# Side-chain swaps in a nanobody against a Brassicaceae TF-B3 domain protein

The starting design was a 119-residue nanobody (VHH), modelled against the strands and neighbouring loops of a TF-B3 domain-containing protein from Brassicaceae. All structures and binding verdicts here came from computation, not from experiment.

Target sequence: MLTERGGGGFARDLSSNFLRKLPQDFLERTVHNLGDEVELKMVWGSSWMIPLVRNERGDVFFEKQKWCEFVDDNYITQDHFLAFKHVRDNYLCVIIFDENGIEIMEAPQPRSCCTSPGDSL

Starting nanobody: EVQLVESGGGLVQAGGSLRLSCAASGFTVRLSTIGWYRQAPGKQRVVVASILSEGGTWYANSVKGRFTISRDNAKNTVYLQMNSLKPEDTAVYYCARFSGHMLGQFDSWGQGTQVTVSS

This is the structural model for those sequences.
Amino acid sequence: MLTERGGGGFARDLSSNFLRKLPQDFLERTVHNLGDEVELKMVWGSSWMIPLVRNERGDVFFEKQKWCEFVDDNYITQDHFLAFKHVRDNYLCVIIFDENGIEIMEAPQPRSCCTSPGDSL
Amino acid sequence: EVQLVESGGGLVQAGGSLRLSCAASGFTVRLSTIGWYRQAPGKQRVVVASILSEGGTWYANSVKGRFTISRDNAKNTVYLQMNSLKPEDTAVYYCARFSGHMLGQFDSWGQGTQVTVSS
Repeated sequence: MLTERGGGGFARDLSSNFLRKLPQDFLERTVHNLGDEVELKMVWGSSWMIPLVRNERGDVFFEKQKWCEFVDDNYITQDHFLAFKHVRDNYLCVIIFDENGIEIMEAPQPRSCCTSPGDSL
Repeated sequence: EVQLVESGGGLVQAGGSLRLSCAASGFTVRLSTIGWYRQAPGKQRVVVASILSEGGTWYANSVKGRFTISRDNAKNTVYLQMNSLKPEDTAVYYCARFSGHMLGQFDSWGQGTQVTVSS
């Protein structure tokens, strides 16, 4: 497990114009390991499978719908800082820092748009 | 061997400025995410600023507008310009590179440089 295969990482905040785009430097270090989707795994164990999509120029992006689900599920805002670590294969560990620079170590409380079971029916 | 050496700390009066430097060897700062952390006595380590491999920057709310992170790729060095310093900015400042270890999200640390802001 501890053998790095092109390792490294990258970071994003939500204000980036290239929010869903994977940096070229990162891809050059890891391209043979990622395939068509990645697992984004949090330090508390939850994970999301995010498809990778490519444009005509060869840029690689997190697929929009699954990326937005990840952002929503974790209550990520423009004040947060995200760091992504390639661990192995298609597995990326994600670390979220809050607006004060403190790592978020626990799953956030869900924000509910449904206040009763009747609303979801 | 990966090394990060912080310098530029010192004693300054409130409202003053300091510029911290982080000289890197064993890796290229252009290709890395580098962050500045600080730790006050008895407090947890927090990230205050980061510069991304593609050039974007991030700042903690407590330092936005006062601190500026930058890099000089030719000197393989990252800087933290700290203006309008306050006593609560007193801490040991560390630079660190993110390379994929879970602990603290950054895997290489310098020895730190003390910043003391007197009121």

Numbering runs sequentially along each chain, not by an antibody scheme. In the binder's CDR2, S50, L52 and W58 gathered around target F81, while E54 formed a salt bridge with target R12. Framework residues V47, A60 and N61 lay along target F97 to G101, where V47 and N61 made backbone hydrogen bonds. In CDR1, L31 rested against target D25, and in CDR3, F98, G100 and M102 met target A83, K85 and V43, respectively.

Each variant was made from the parent sequence, meaning the best design up to that point.

## 1. G100->Y

The CDR3 swap G100->Y left predicted binding about the same. Glycine had made a backbone hydrogen bond to target K85, whereas tyrosine lay against target C93 in a shifted pose. One interaction may simply have compensated for the other, and the parent sequence was kept.

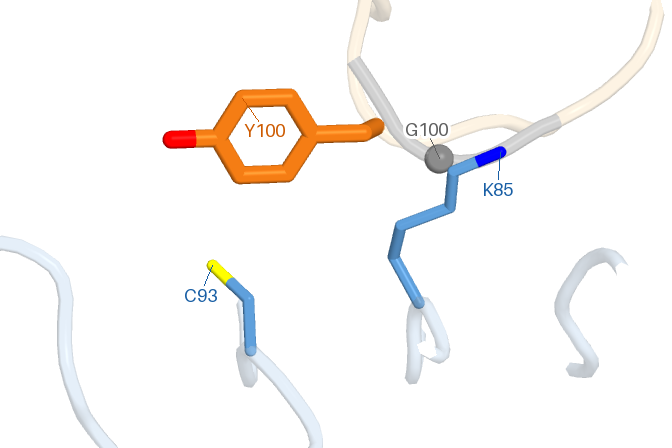
G100->Y with target K85 and C93, showing the old side chain in gray, the new one in orange and target residues in blue. These views use one predicted model apiece and draw its polar contacts as dashes; the description keeps to bonds found in a majority of the models.

## 2. H101->D

With H101->D, also in CDR3, the model found the nanobody about as likely to bind as before. Histidine had only grazed target K85, and aspartate found no lasting partner as the pose moved. A negative charge near a lysine might look attractive, but no salt bridge resulted, and the swap was not adopted.

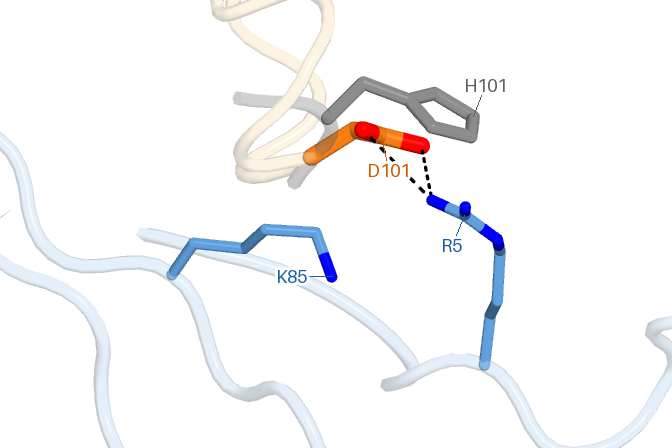
H101->D, shown with target R5 and K85.

## 3. T33->Y

T33->Y in CDR1 was disfavored by the calculation. Threonine had sat lightly against target F10 and A11, and with tyrosine the model could not place the nanobody reliably. A large ring may not have fitted so close to that strand. Threonine stayed.

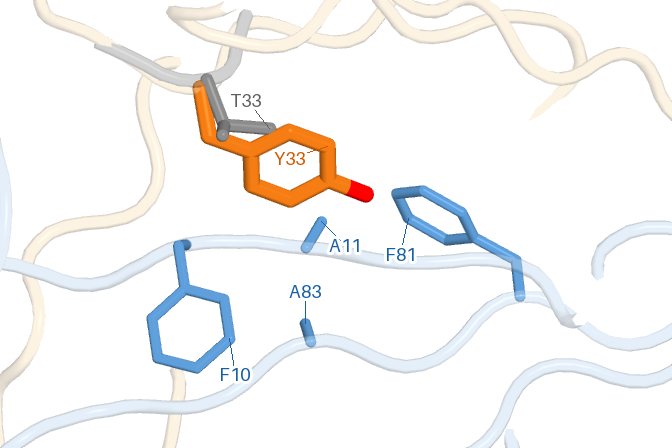
T33->Y laid onto the earlier design's pose, with target F10, A11, F81 and A83.

## 4. L31->R/L52->F

Combining L31->R in CDR1 with L52->F in CDR2 made predicted binding far stronger. Binder L52 had contacted target A11 and F81, and phenylalanine kept both while extending to R12 and D13. Binder L31 had leaned on target D25 and made a backbone hydrogen bond to target R29, whereas arginine only brushed D25.

The pose shifted too: binder V47 and F106 gained contact with target F81 as binder S50 lost it, and binder W58 reached target E99. A broad ring bridging target A11 and F81 was a plausible source of the gain, but neither swap was tested alone. Both were carried into the new parent sequence.

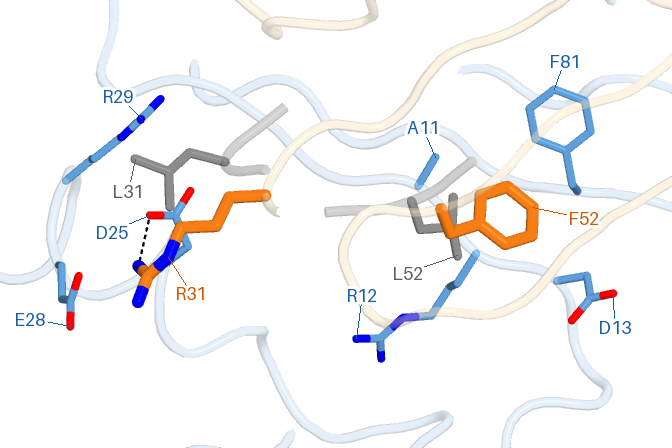
L31->R/L52->F, shown with target A11, R12, D13, D25, E28, R29 and F81.

## 5. W58->Y

By the model, W58->Y in CDR2 made the nanobody far less likely to bind. Tryptophan had hydrogen-bonded to the backbone of target D79 while lying against F81, E99 and G101. The tyrosine variant had no dependable placement and was dropped. The site probably relied on the indole's wide face and the position of its NH, which tyrosine could not reproduce.

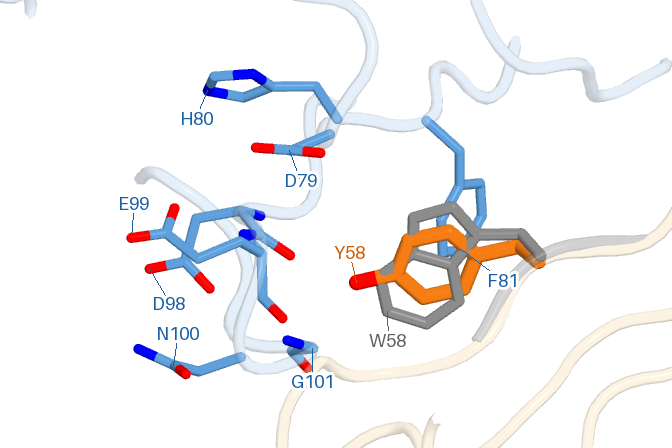
W58->Y laid onto the earlier design's pose, with target D79 to F81 and D98 to G101.

## 6. F52->S

The CDR2 swap F52->S weakened predicted binding. Phenylalanine had covered target A11, R12, D13 and F81, but serine held no stable contact. As the pose moved, binder V47 lost target F81, and binder W58 lost target E99 and G101. New contacts, including a salt bridge from binder R97 to target E4, did not make up the difference. This suggested that the ring helped seat its neighbours as well, and it was retained.

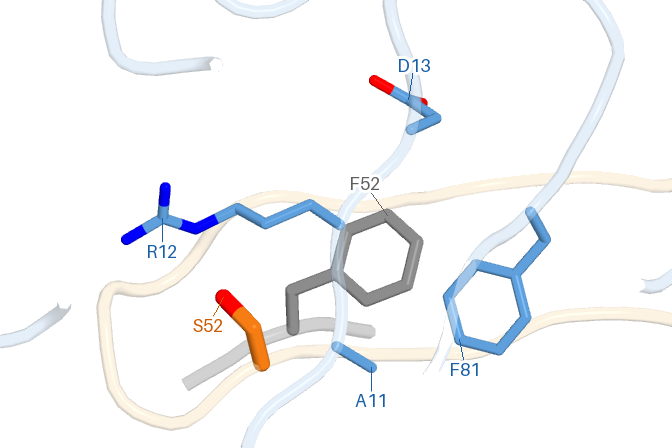
F52->S, shown with target A11, R12, D13 and F81.

## 7. G100->L/H101->E

The CDR3 pair G100->L/H101->E was less likely to bind, according to the model. Both original residues had made glancing contacts around target G8 and K85. Leucine now rested on K85, while glutamate had no consistent partner. In the altered pose, binder F98 left target A83, F84 and K85 for F81. That displacement may have outweighed the leucine contact, though neither swap could be blamed individually. Neither was kept.

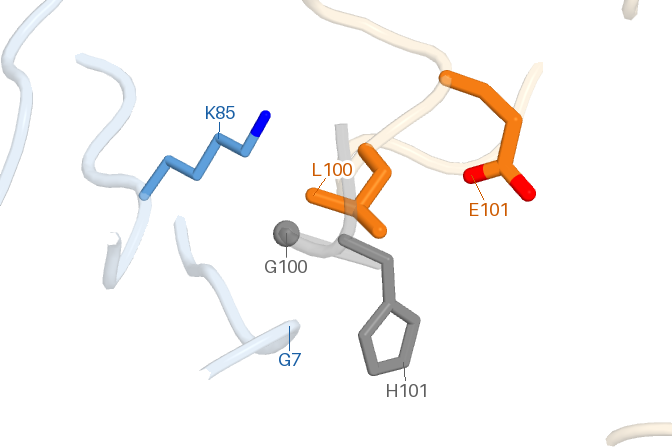
G100->L/H101->E with target G7 and K85, the old binder laid onto the new pose.

## 8. E54->D

E54->D in CDR2 was strongly disfavored by the calculation. Aspartate preserved the salt bridge to target R12, so the local contact did not explain the drop. Elsewhere, binder F98 lost target F84 and K85, and binder F106 lost target F81, although binder W58 gained target D13. Holding the same bridge with a shorter side chain may have strained the wider fit. Glutamate remained.

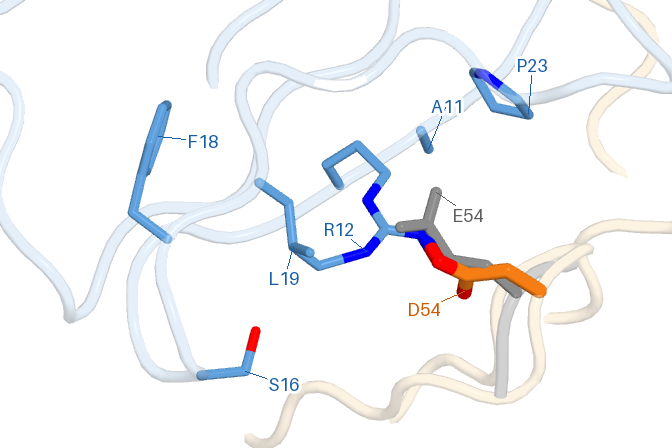
E54->D, shown with target A11, R12, S16, F18, L19 and P23.

## 9. G100->E

Introducing G100->E in CDR3 made no appreciable difference to predicted binding. Glycine had skimmed target G8, G9 and K85, and glutamate engaged nothing steadily. The pose adjusted, bringing binder M102 onto target A83, F84 and K85, while binder F98 lost target K85 and binder F106 lost target F81. Gains and losses appeared to cancel, and the parent sequence stood.

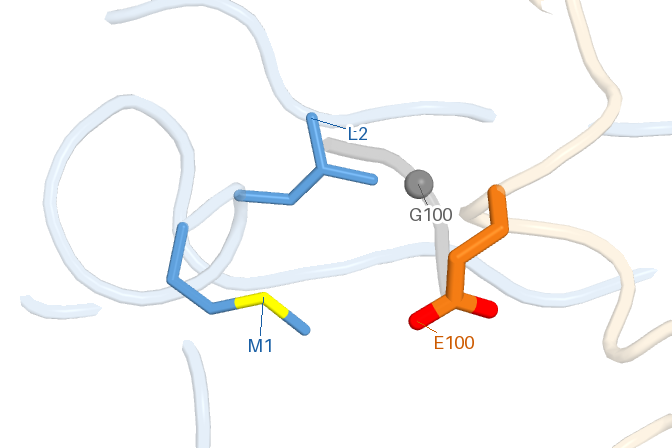
G100->E with target M1 and L2, the old binder laid onto the new pose.

## 10. R31->Y/S50->W

With R31->Y in CDR1 and S50->W in CDR2, predicted binding was far weaker. Arginine had only fringed target D25, and serine had done the same at target F81. The variant gave no trustworthy pose from which to read new contacts. Tryptophan might have crowded a patch already occupied by binder V47, F52 and W58, but the tyrosine could also have contributed. Both swaps were discarded.

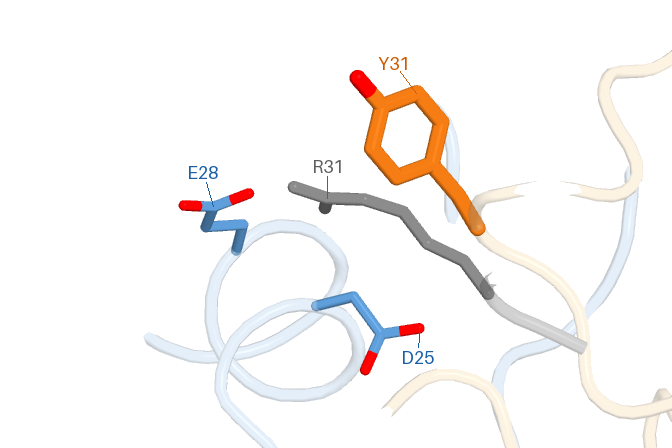
R31->Y, shown with target D25 and E28.

## 11. W58->F/L103->Y

Pairing W58->F in CDR2 with L103->Y in CDR3 left the nanobody much less likely to bind in the model, which could not settle on a placement. Phenylalanine lacked a donor to replace tryptophan's hydrogen bond to target D79, and offered less surface to target F81, E99 and G101. Binder L103 had made only marginal contact with target K85. The result echoed W58->Y, although a cost from L103->Y could not be excluded. The parent sequence was unchanged.

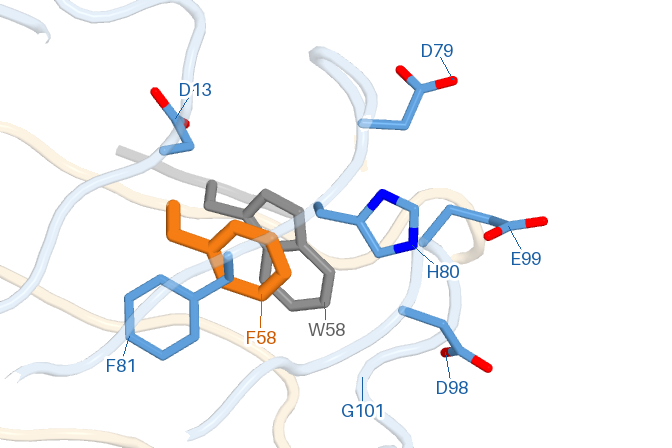
W58->F, shown with target D13, D79, H80, F81, D98, E99 and G101.

## 12. R31->K/E54->I

R31->K in CDR1 together with E54->I in CDR2 sharply weakened predicted binding. Lysine brushed target D25 much as arginine had. Isoleucine lay against target P23 but could not form the salt bridge to target R12. Losing glutamate seemed the likelier cause, though the swaps were not separated, and neither went forward.

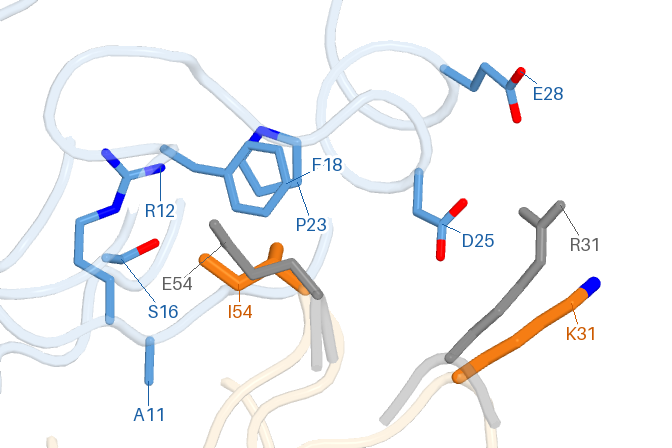
R31->K/E54->I, shown with target A11, R12, S16, F18, P23, D25 and E28.

## 13. E54->Y

The single CDR2 swap E54->Y was heavily disfavored by the calculation. Tyrosine rested against target R12 and hydrogen-bonded to target D13, but the salt bridge was gone, as was binder F106's contact with target F81. Taken with the aspartate and isoleucine variants, this suggested that the position needed both negative charge and glutamate's reach. E54 was kept.

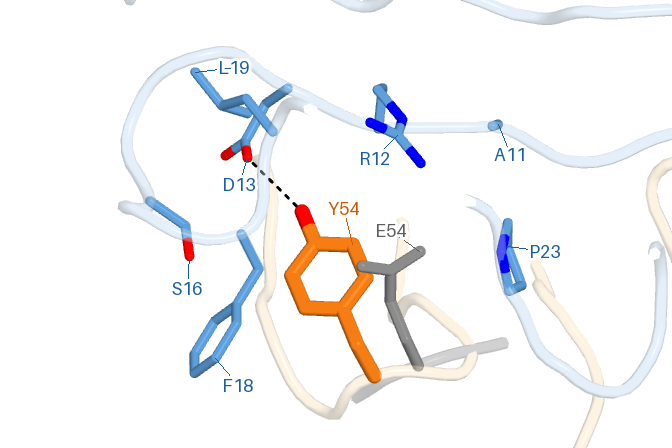
E54->Y, shown with target A11, R12, D13, S16, F18, L19 and P23.

## 14. F98->S

After F98->S in CDR3, the model judged binding less likely. Phenylalanine had spanned target G9, F10 and A83 to K85, whereas serine merely skirted target G9 to A11. The nanobody shifted and found some new contacts, but binder W58 lost target E99 and G101, and binder F106 lost target F81. A small polar group apparently could not replace a ring lying across two strands, so phenylalanine stayed.

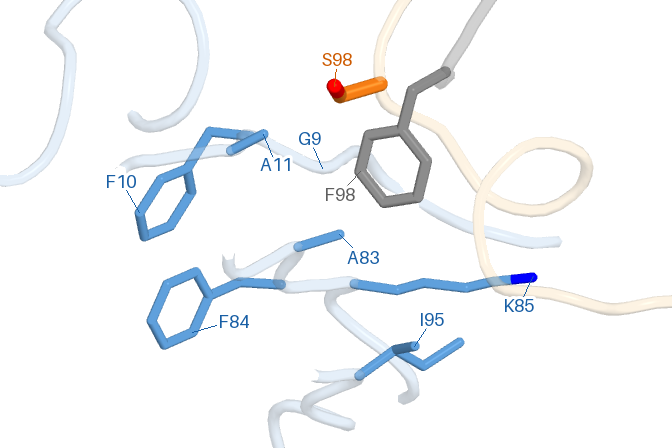
F98->S, shown with target G9, F10, A11, A83, F84, K85 and I95.

## 15. M102->G

M102->G in CDR3 was favored by the calculation and entered the parent sequence. Methionine and glycine both made a backbone hydrogen bond to target K85, so the contacts did not explain the gain. Glycine may have let the loop adopt an easier conformation, or removed bulk that contributed little.

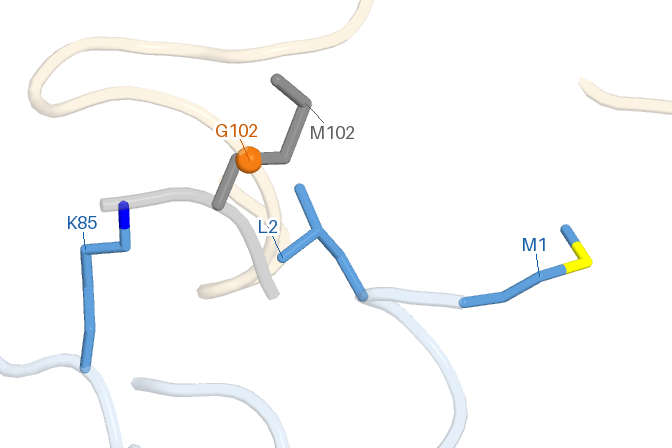
M102->G, shown with target M1, L2 and K85.

## 16. F52->K/T57->E

The CDR2 pair F52->K/T57->E gave far weaker predicted binding and was not retained. Lysine formed a salt bridge with target D13 but gave up the ring's packing across target A11, R12, D13 and F81. Glutamate, like threonine before it, only just reached D13, now placing like charges near each other. The pose shifted, separating binder V46 from target I102 and binder W58 from target E99. Lost aromatic packing would fit the F52->S result, though repulsion may have added to the cost.

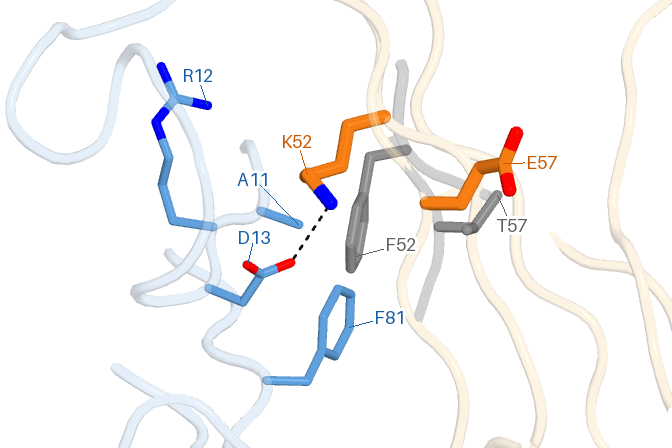
F52->K/T57->E, shown with target A11, R12, D13 and F81.

## The best design and what this target wants

The best design carried L31->R/L52->F/M102->G. Its predicted binding was far stronger than the starting design's, and its modelled interface was moderately confident.

Final nanobody: EVQLVESGGGLVQAGGSLRLSCAASGFTVRRSTIGWYRQAPGKQRVVVASIFSEGGTWYANSVKGRFTISRDNAKNTVYLQMNSLKPEDTAVYYCARFSGHGLGQFDSWGQGTQVTVSS

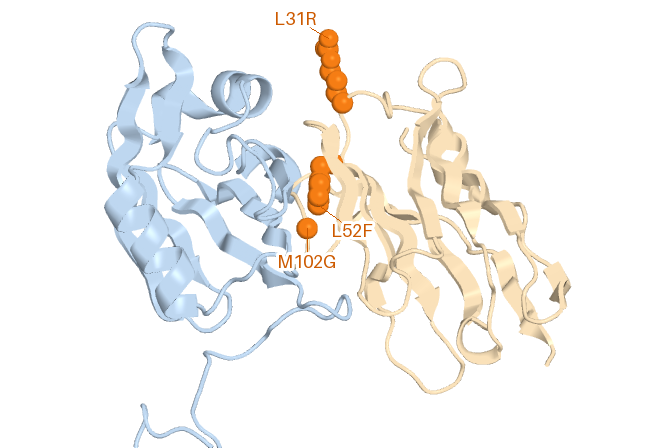
The whole final complex, with the target in pale blue, the binder in pale orange and side chains that differ from the start as orange spheres.

The predictions favored aromatic side chains over the target's strands: binder F52 across target A11 to D13 and F81, and binder F98 across target G9, F10, A83 and K85. At binder position 58 they favored tryptophan over smaller rings, as it both covered target F81 and hydrogen-bonded to the D79 backbone. Opposite target R12, glutamate at binder position 54 ranked well above every alternative tried, even aspartate.

The framework also carried part of the modelled interface. Binder V46, V47, A60 and N61 followed target F97 to I102, and binder K64 formed a salt bridge with target D79, although none of these was varied. In CDR3, glycine was favored over methionine at position 102, where the backbone met target K85, and position 100 tolerated single swaps without benefit. Binder R31 was peripheral, and its own contribution remained unresolved.

The calculations argued against shrinking the aromatic anchors, shortening or neutralizing binder E54, and adding bulk at binder position 33 or, less certainly, 50. A new salt bridge or hydrogen bond did not rescue predicted binding when it came at the expense of one of those anchoring residues.